# Refining a minibinder against a bacterial MobA-like protein

The starting design is a 63-residue minibinder that lays its first strand alongside a strand of the target, a bacterial MobA-like NTP transferase domain-containing protein.

Target sequence: MQRITGILLAAGSGTRFGGNKLLASLDNGVAVGVKSVRQLRSVLEEVVVVIRPADADLQRLLAGESVILVPCPRAHEGMGASLACGIAAAHAADAWLIALADMPYISTPTLQQLAGALQAGRELVAPVYSGQRGHPVGFSSDYRTELLALPKTGGARSVLTRYENRITLVATNDPGILHDIDEQSDLPSPATS

Starting design: MARLYFLDPDEYGISPRIVKRDGDRVLGVASYKDENDDRMHMIYLAEETDRGLRLLDVDVVKE

Co-folded model of the target and the binder:
Amino acid sequence: MQRITGILLAAGSGTRFGGNKLLASLDNGVAVGVKSVRQLRSVLEEVVVVIRPADADLQRLLAGESVILVPCPRAHEGMGASLACGIAAAHAADAWLIALADMPYISTPTLQQLAGALQAGRELVAPVYSGQRGHPVGFSSDYRTELLALPKTGGARSVLTRYENRITLVATNDPGILHDIDEQSDLPSPATS
Amino acid sequence: MARLYFLDPDEYGISPRIVKRDGDRVLGVASYKDENDDRMHMIYLAEETDRGLRLLDVDVVKE
């Protein structure tokens, strides 16, 4: 049985949102960041959340959730730095499911399919909706060194592009794999590529 | 309940220094540059664990 750890990237600033979008409430009163944690926790026993070093508001928001919070001083350098922090914190895992905290609309069946593909031994997994590849993305630990060495501004997408012929694509009817929160007027925001 | 960890300061390309160690407890400083190129210091009190440094307290100050 493979140990799959969720890595939730939550160190972004939300510049266009005019504040920390992860603290904003969705229509049901649940904050964006909490929803994103809970959707991963519904499928995975261990979730690592990568945060900015002194993000007291996010720490307070997530205090009641069953997660591991990891401050990442270099997170401002780009998504690759945040991901490396998360991979290092989850170094004992056999595979990782890498998610973005500003995408709170991913369904449990989608997450179950992605985790199932990793459990079945697939090295690289990504969901597809209407011909568009989305999030989260999964990696076996075989890619640990490469993920830890990502360029500062790069991310998991650069590894997926390099190894495109090895990706297991998981077809889904879930538009949430493309749906991020970008501005306050986007609540709830449709996802785009 | 959420647990806050500082995994391994050296892996972040920052210059961590342990100021004091008392058993499993450490007081340390990790220095880095932020998005504005300001020099920052993460001052932490932590407990060493097999996962990394479990943070008991954290403060971040600008140099």

Binder R3 and Y5 pair with the target's backbone at V67 and L69, while other binder side chains cover target P53, P71 and P73. All structures and shifts in binding described here come from computation, and none has been checked by experiment. Each mutant is compared with the parent sequence, the best design up to that point.

## V58Y

Binder V58, on the fifth strand, only grazes target P53. What does tyrosine do here?

The mutant is expected to be a much stronger binder and becomes the parent sequence. Y58 lies against target P53, Q59 and P71, hydrogen bonding to Q59 and the P53 backbone. Its ring probably fills space that valine leaves empty.

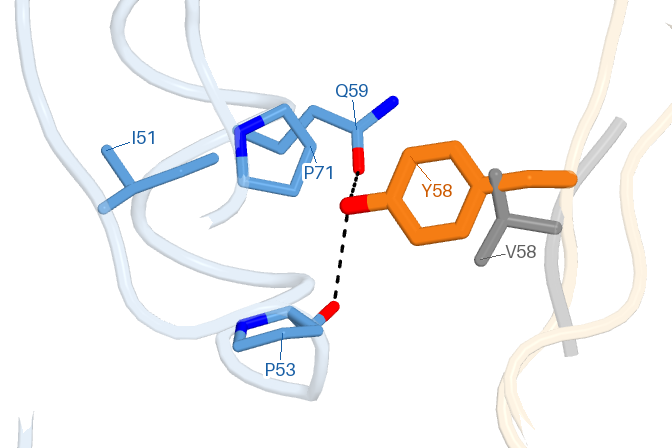
V58Y near target I51, P53, Q59 and P71, with the old side chain gray, the new one orange and target residues blue. These views use one predicted model apiece and draw its polar contacts as dashes; a bond that most other predictions lack is treated as absent in the text.

## R51Q

Binder loop residue R51 forms a salt bridge with target E46 and a hydrogen bond to the target's A89 backbone. Can glutamine stand in?

The change is predicted to be harmful. Q51 loses both interactions and merely brushes target H91, suggesting that arginine's charge and reach matter.

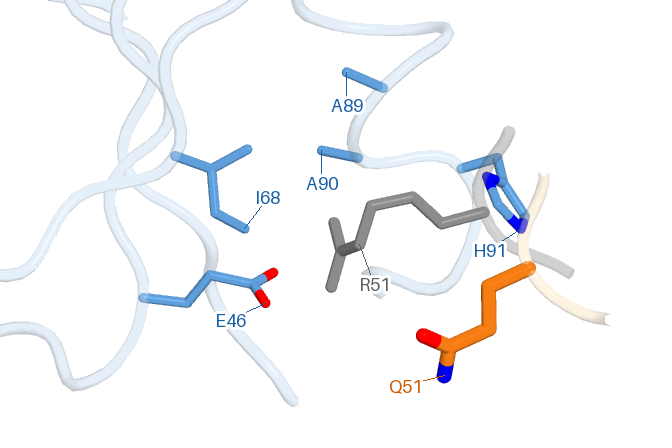
R51Q with target E46, I68, A89, A90 and H91.

## V60I

Binder V60, on the fifth strand, rests against target P53 and A54. How does isoleucine compare?

A weaker binder is expected. I60 touches the same residues, so the contacts do not explain the loss.

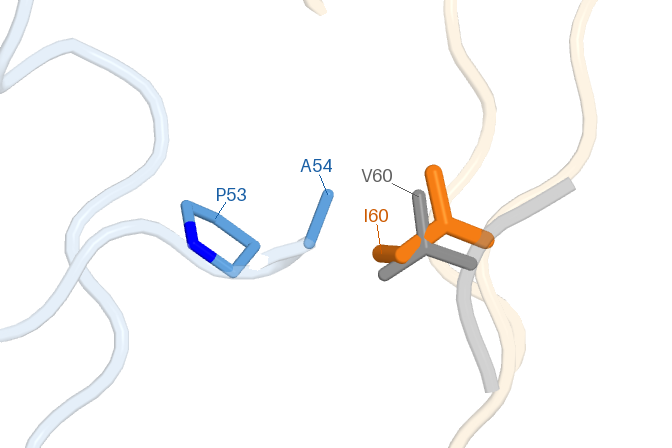
V60I beside target P53 and A54.

## Y5R

Binder Y5 leans on target I68 and shares backbone hydrogen bonds with target L69. What follows from arginine here?

This mutant is expected to bind more weakly. R5 keeps those contacts and hydrogen bonds to the target's A89 backbone, but binder R51 loses its bonds to A89 and E46, and binder F6 leaves target P73. The new arginine may displace the existing one.

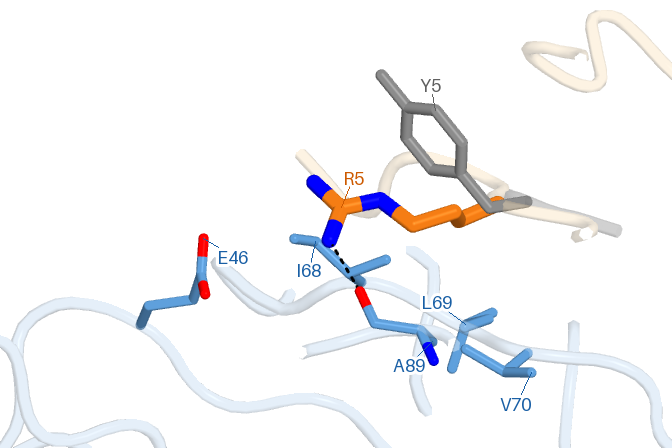
Y5R among target E46, I68, L69, V70 and A89.

## M1L

Binder M1 skims the target from A63 to V67. Does leucine make a difference?

The swap is predicted to be harmless, though no gain, so methionine stays. L1 makes the same faint contacts, as might be expected at a loosely held chain end.

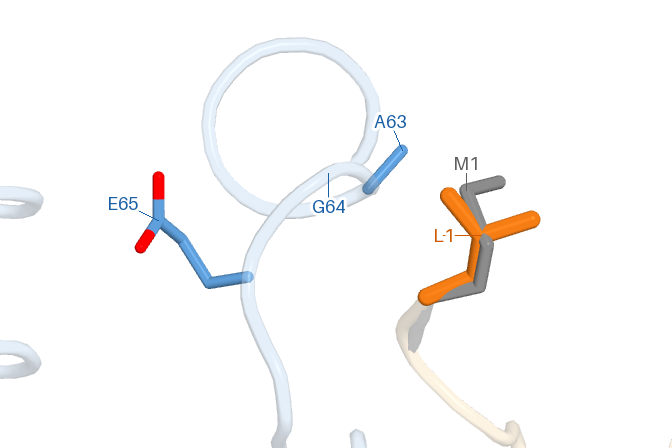
M1L next to target A63, G64 and E65.

## L4W

Binder L4, on the first strand, contacts target L69. What about tryptophan?

The prediction is a weaker binder. W4 still meets L69 but finds no new partner, so its bulk may be awkward beside the paired strands.

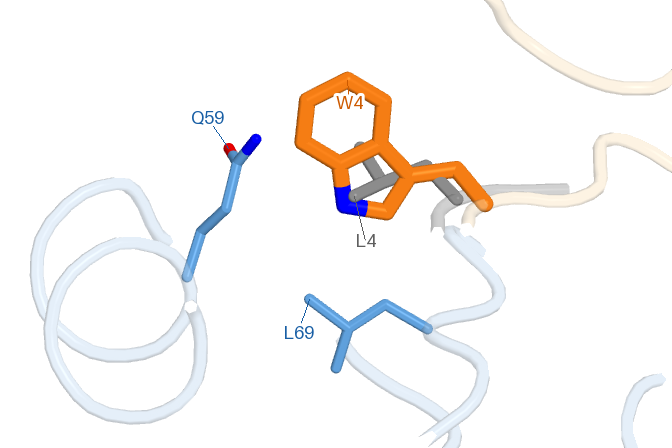
L4W with target Q59 and L69.

## K33S

Binder K33, on the third strand, hydrogen bonds through its backbone to target H76. How does serine fare?

Predicted binding is about the same, and the parent sequence stands. S33 preserves the bond, which does not need a lysine side chain.

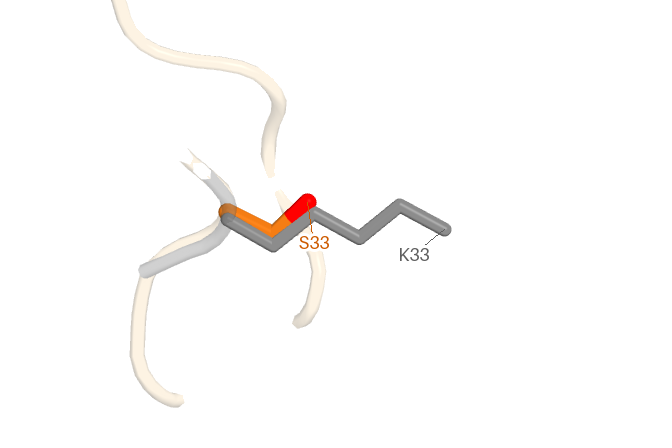
K33S, with no target residue near enough to be drawn.

## Y32L

Binder Y32, also on the third strand, sits against target P53 and P73. What happens with leucine?

This change is predicted to be harmful. L32 touches both prolines, and binder L4 picks up target P71, but binder E35 loses its salt bridge to target R52 and its contact with H76. A flat aromatic ring may suit the prolines better and help position the nearby loop.

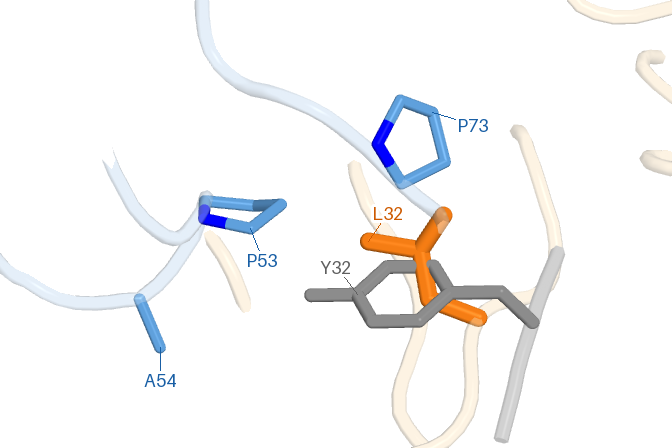
Y32L near target P53, A54 and P73.

## Y12M

In the parent sequence, binder loop residue Y12 touches target A84 and A88, and its backbone hydrogen bonds to target R74. What does methionine bring?

The mutant is expected to be neither stronger nor weaker, and is not kept. M12 trades those contacts for target C85, so this helical surface seems to accept either hydrophobic side chain.

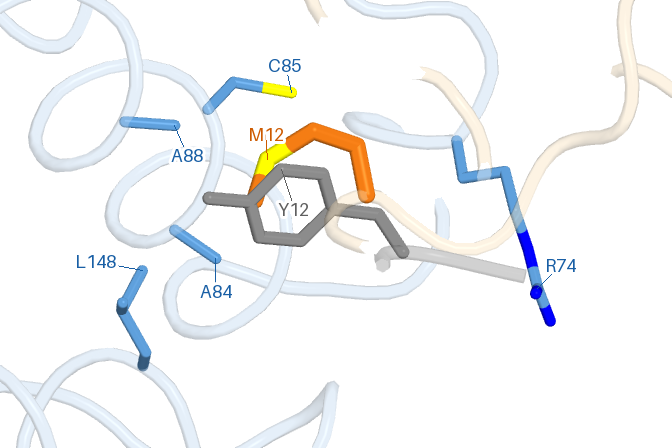
Y12M with target R74, A84, C85, A88 and L148.

## Y32R

Binder Y32 still covers target P53 and P73. How does arginine behave there?

A far weaker binder is expected. No reliable bound arrangement emerges, so new contacts cannot be assigned. Together with Y32L, this suggests a preference for an aromatic ring, with a flexible, charged side chain an especially poor substitute.

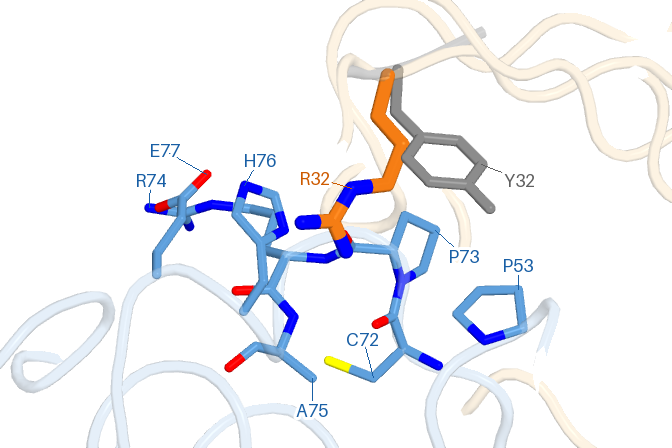
Y32R laid onto the earlier design's pose, with target P53, C72, P73, R74, A75, H76 and E77.

## R3Y

Binder R3 pairs through its backbone with target V67 and L69. Does tyrosine alter anything?

The change is predicted to be very helpful and joins V58Y in the parent sequence. Y3 keeps the same backbone bonds. Binder Y5 gains target A89, while binder L4 and F6 lose target L69 and P73, respectively. These shifts do not explain so large a gain, although tyrosine's liking for strands may steady the pairing.

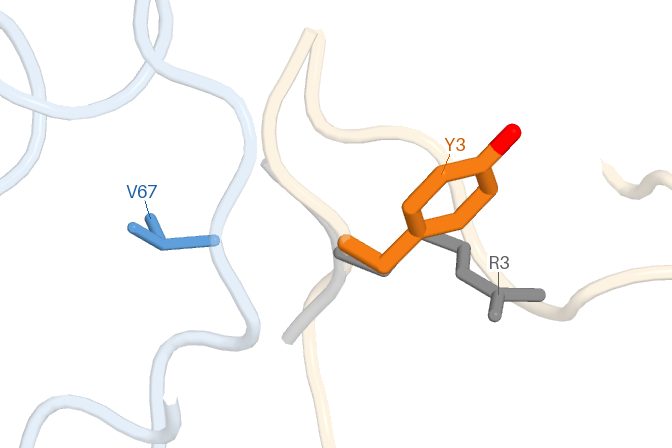
R3Y beside target V67.

## A2E

Binder A2, just before the first strand, nestles against target A63 and L69 and makes backbone hydrogen bonds with target A63 and E65. What is the effect of glutamate?

The mutant is expected to be a much weaker binder. E2 loses those bonds and only grazes target V67, I68 and L69, though binder L4 now pairs with L69. The site probably lacks room for a longer side chain.

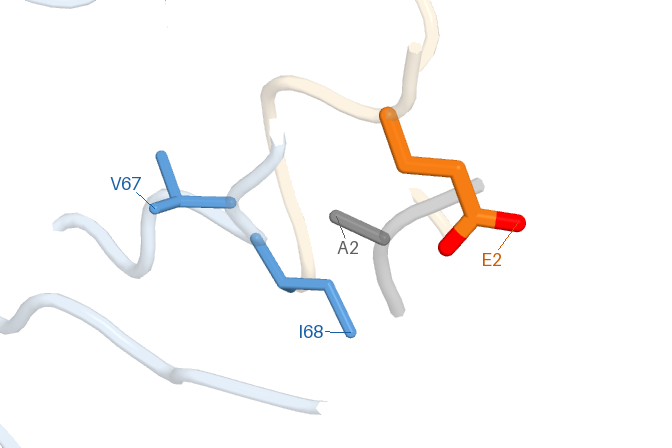
A2E with target V67 and I68, the old binder laid onto the new pose.

## I14V

Binder loop residue I14 contacts target P73. How does valine do?

The change is predicted to be very harmful. V14 still touches P73 and adds target R74, while binder R51 comes close to the like-charged target R3. The shorter side chain may let the binder settle differently, but the contacts hardly account for the size of the loss.

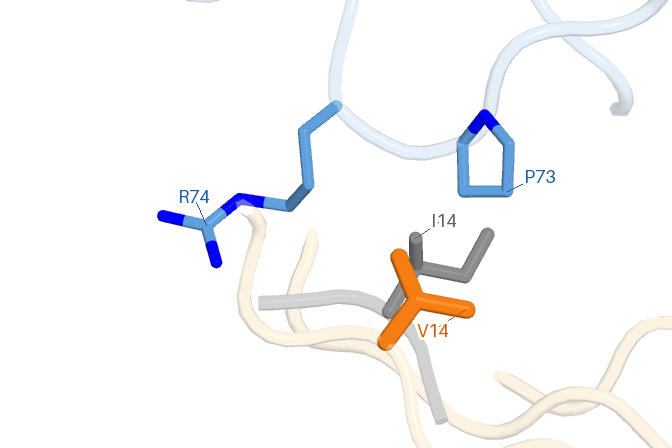
I14V with target P73 and R74, the old binder laid onto the new pose.

## P16N

Binder P16, on the second strand, has no lasting contact with the target. What comes of asparagine?

A stronger binder is expected, and the change enters the parent sequence. N16 makes no lasting contact either, but binder L55 now reaches target Q59. The benefit is probably indirect, perhaps because replacing proline frees the strand's backbone.

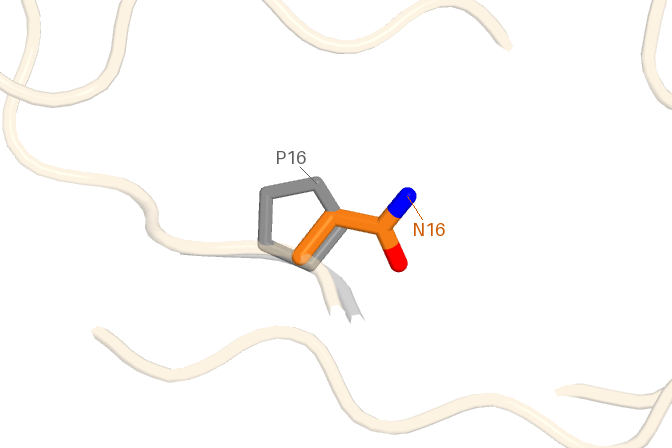
P16N, with no target residue within drawing range.

## A2M

Binder A2 remains tucked against target A63 and L69, its backbone bonded to A63 and E65. How does methionine fare?

This mutant is expected to be a far weaker binder. The binder shifts: M2 meets target Q59 and L69, binder M1 pairs with L69, and binder Y3 loses its pairing with target V67. Since both glutamate and methionine disturb the strand pairing, size is the likely problem.

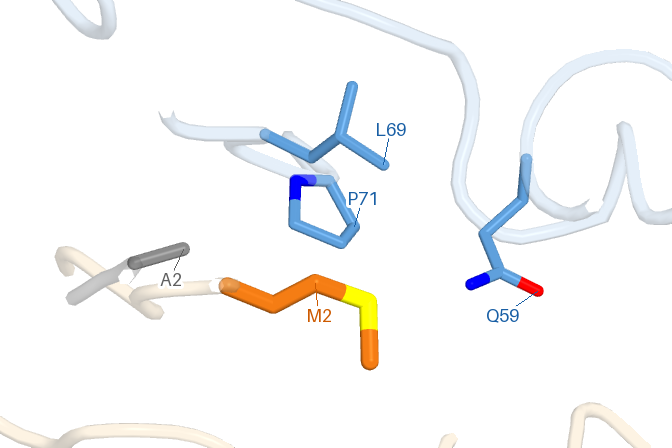
A2M with target Q59, L69 and P71, the old binder laid onto the new pose.

## The resulting design

The best design carries V58Y, R3Y and P16N. It is expected to be a much stronger binder than the starting design, and its interface is modelled with confidence.

Final sequence: MAYLYFLDPDEYGISNRIVKRDGDRVLGVASYKDENDDRMHMIYLAEETDRGLRLLDYDVVKE

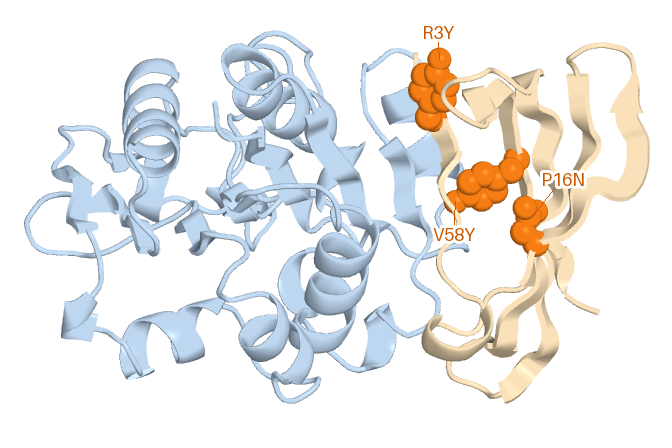
The final complex, target pale blue and binder pale orange, with side chains that differ from the start as orange spheres.

## What this target wants

The predictions favor a binder strand paired with target V67 and L69, with a small alanine at binder position 2, leucine over tryptophan at 4, and tyrosine over arginine at 3 and 5. Around the target's prolines, they favor binder Y58 reaching P53 and Q59, aromatic Y32 across P53 and P73, I14 against P73, and V60 beside A54. Arginine is preferred to glutamine at binder position 51, and asparagine to proline at 16. Binder positions 1, 12 and 33 tolerate the substitutions tried.

The changes predicted to cost most, and so the ones to avoid, are a long side chain at binder position 2, arginine at 32 and shortening I14 to valine.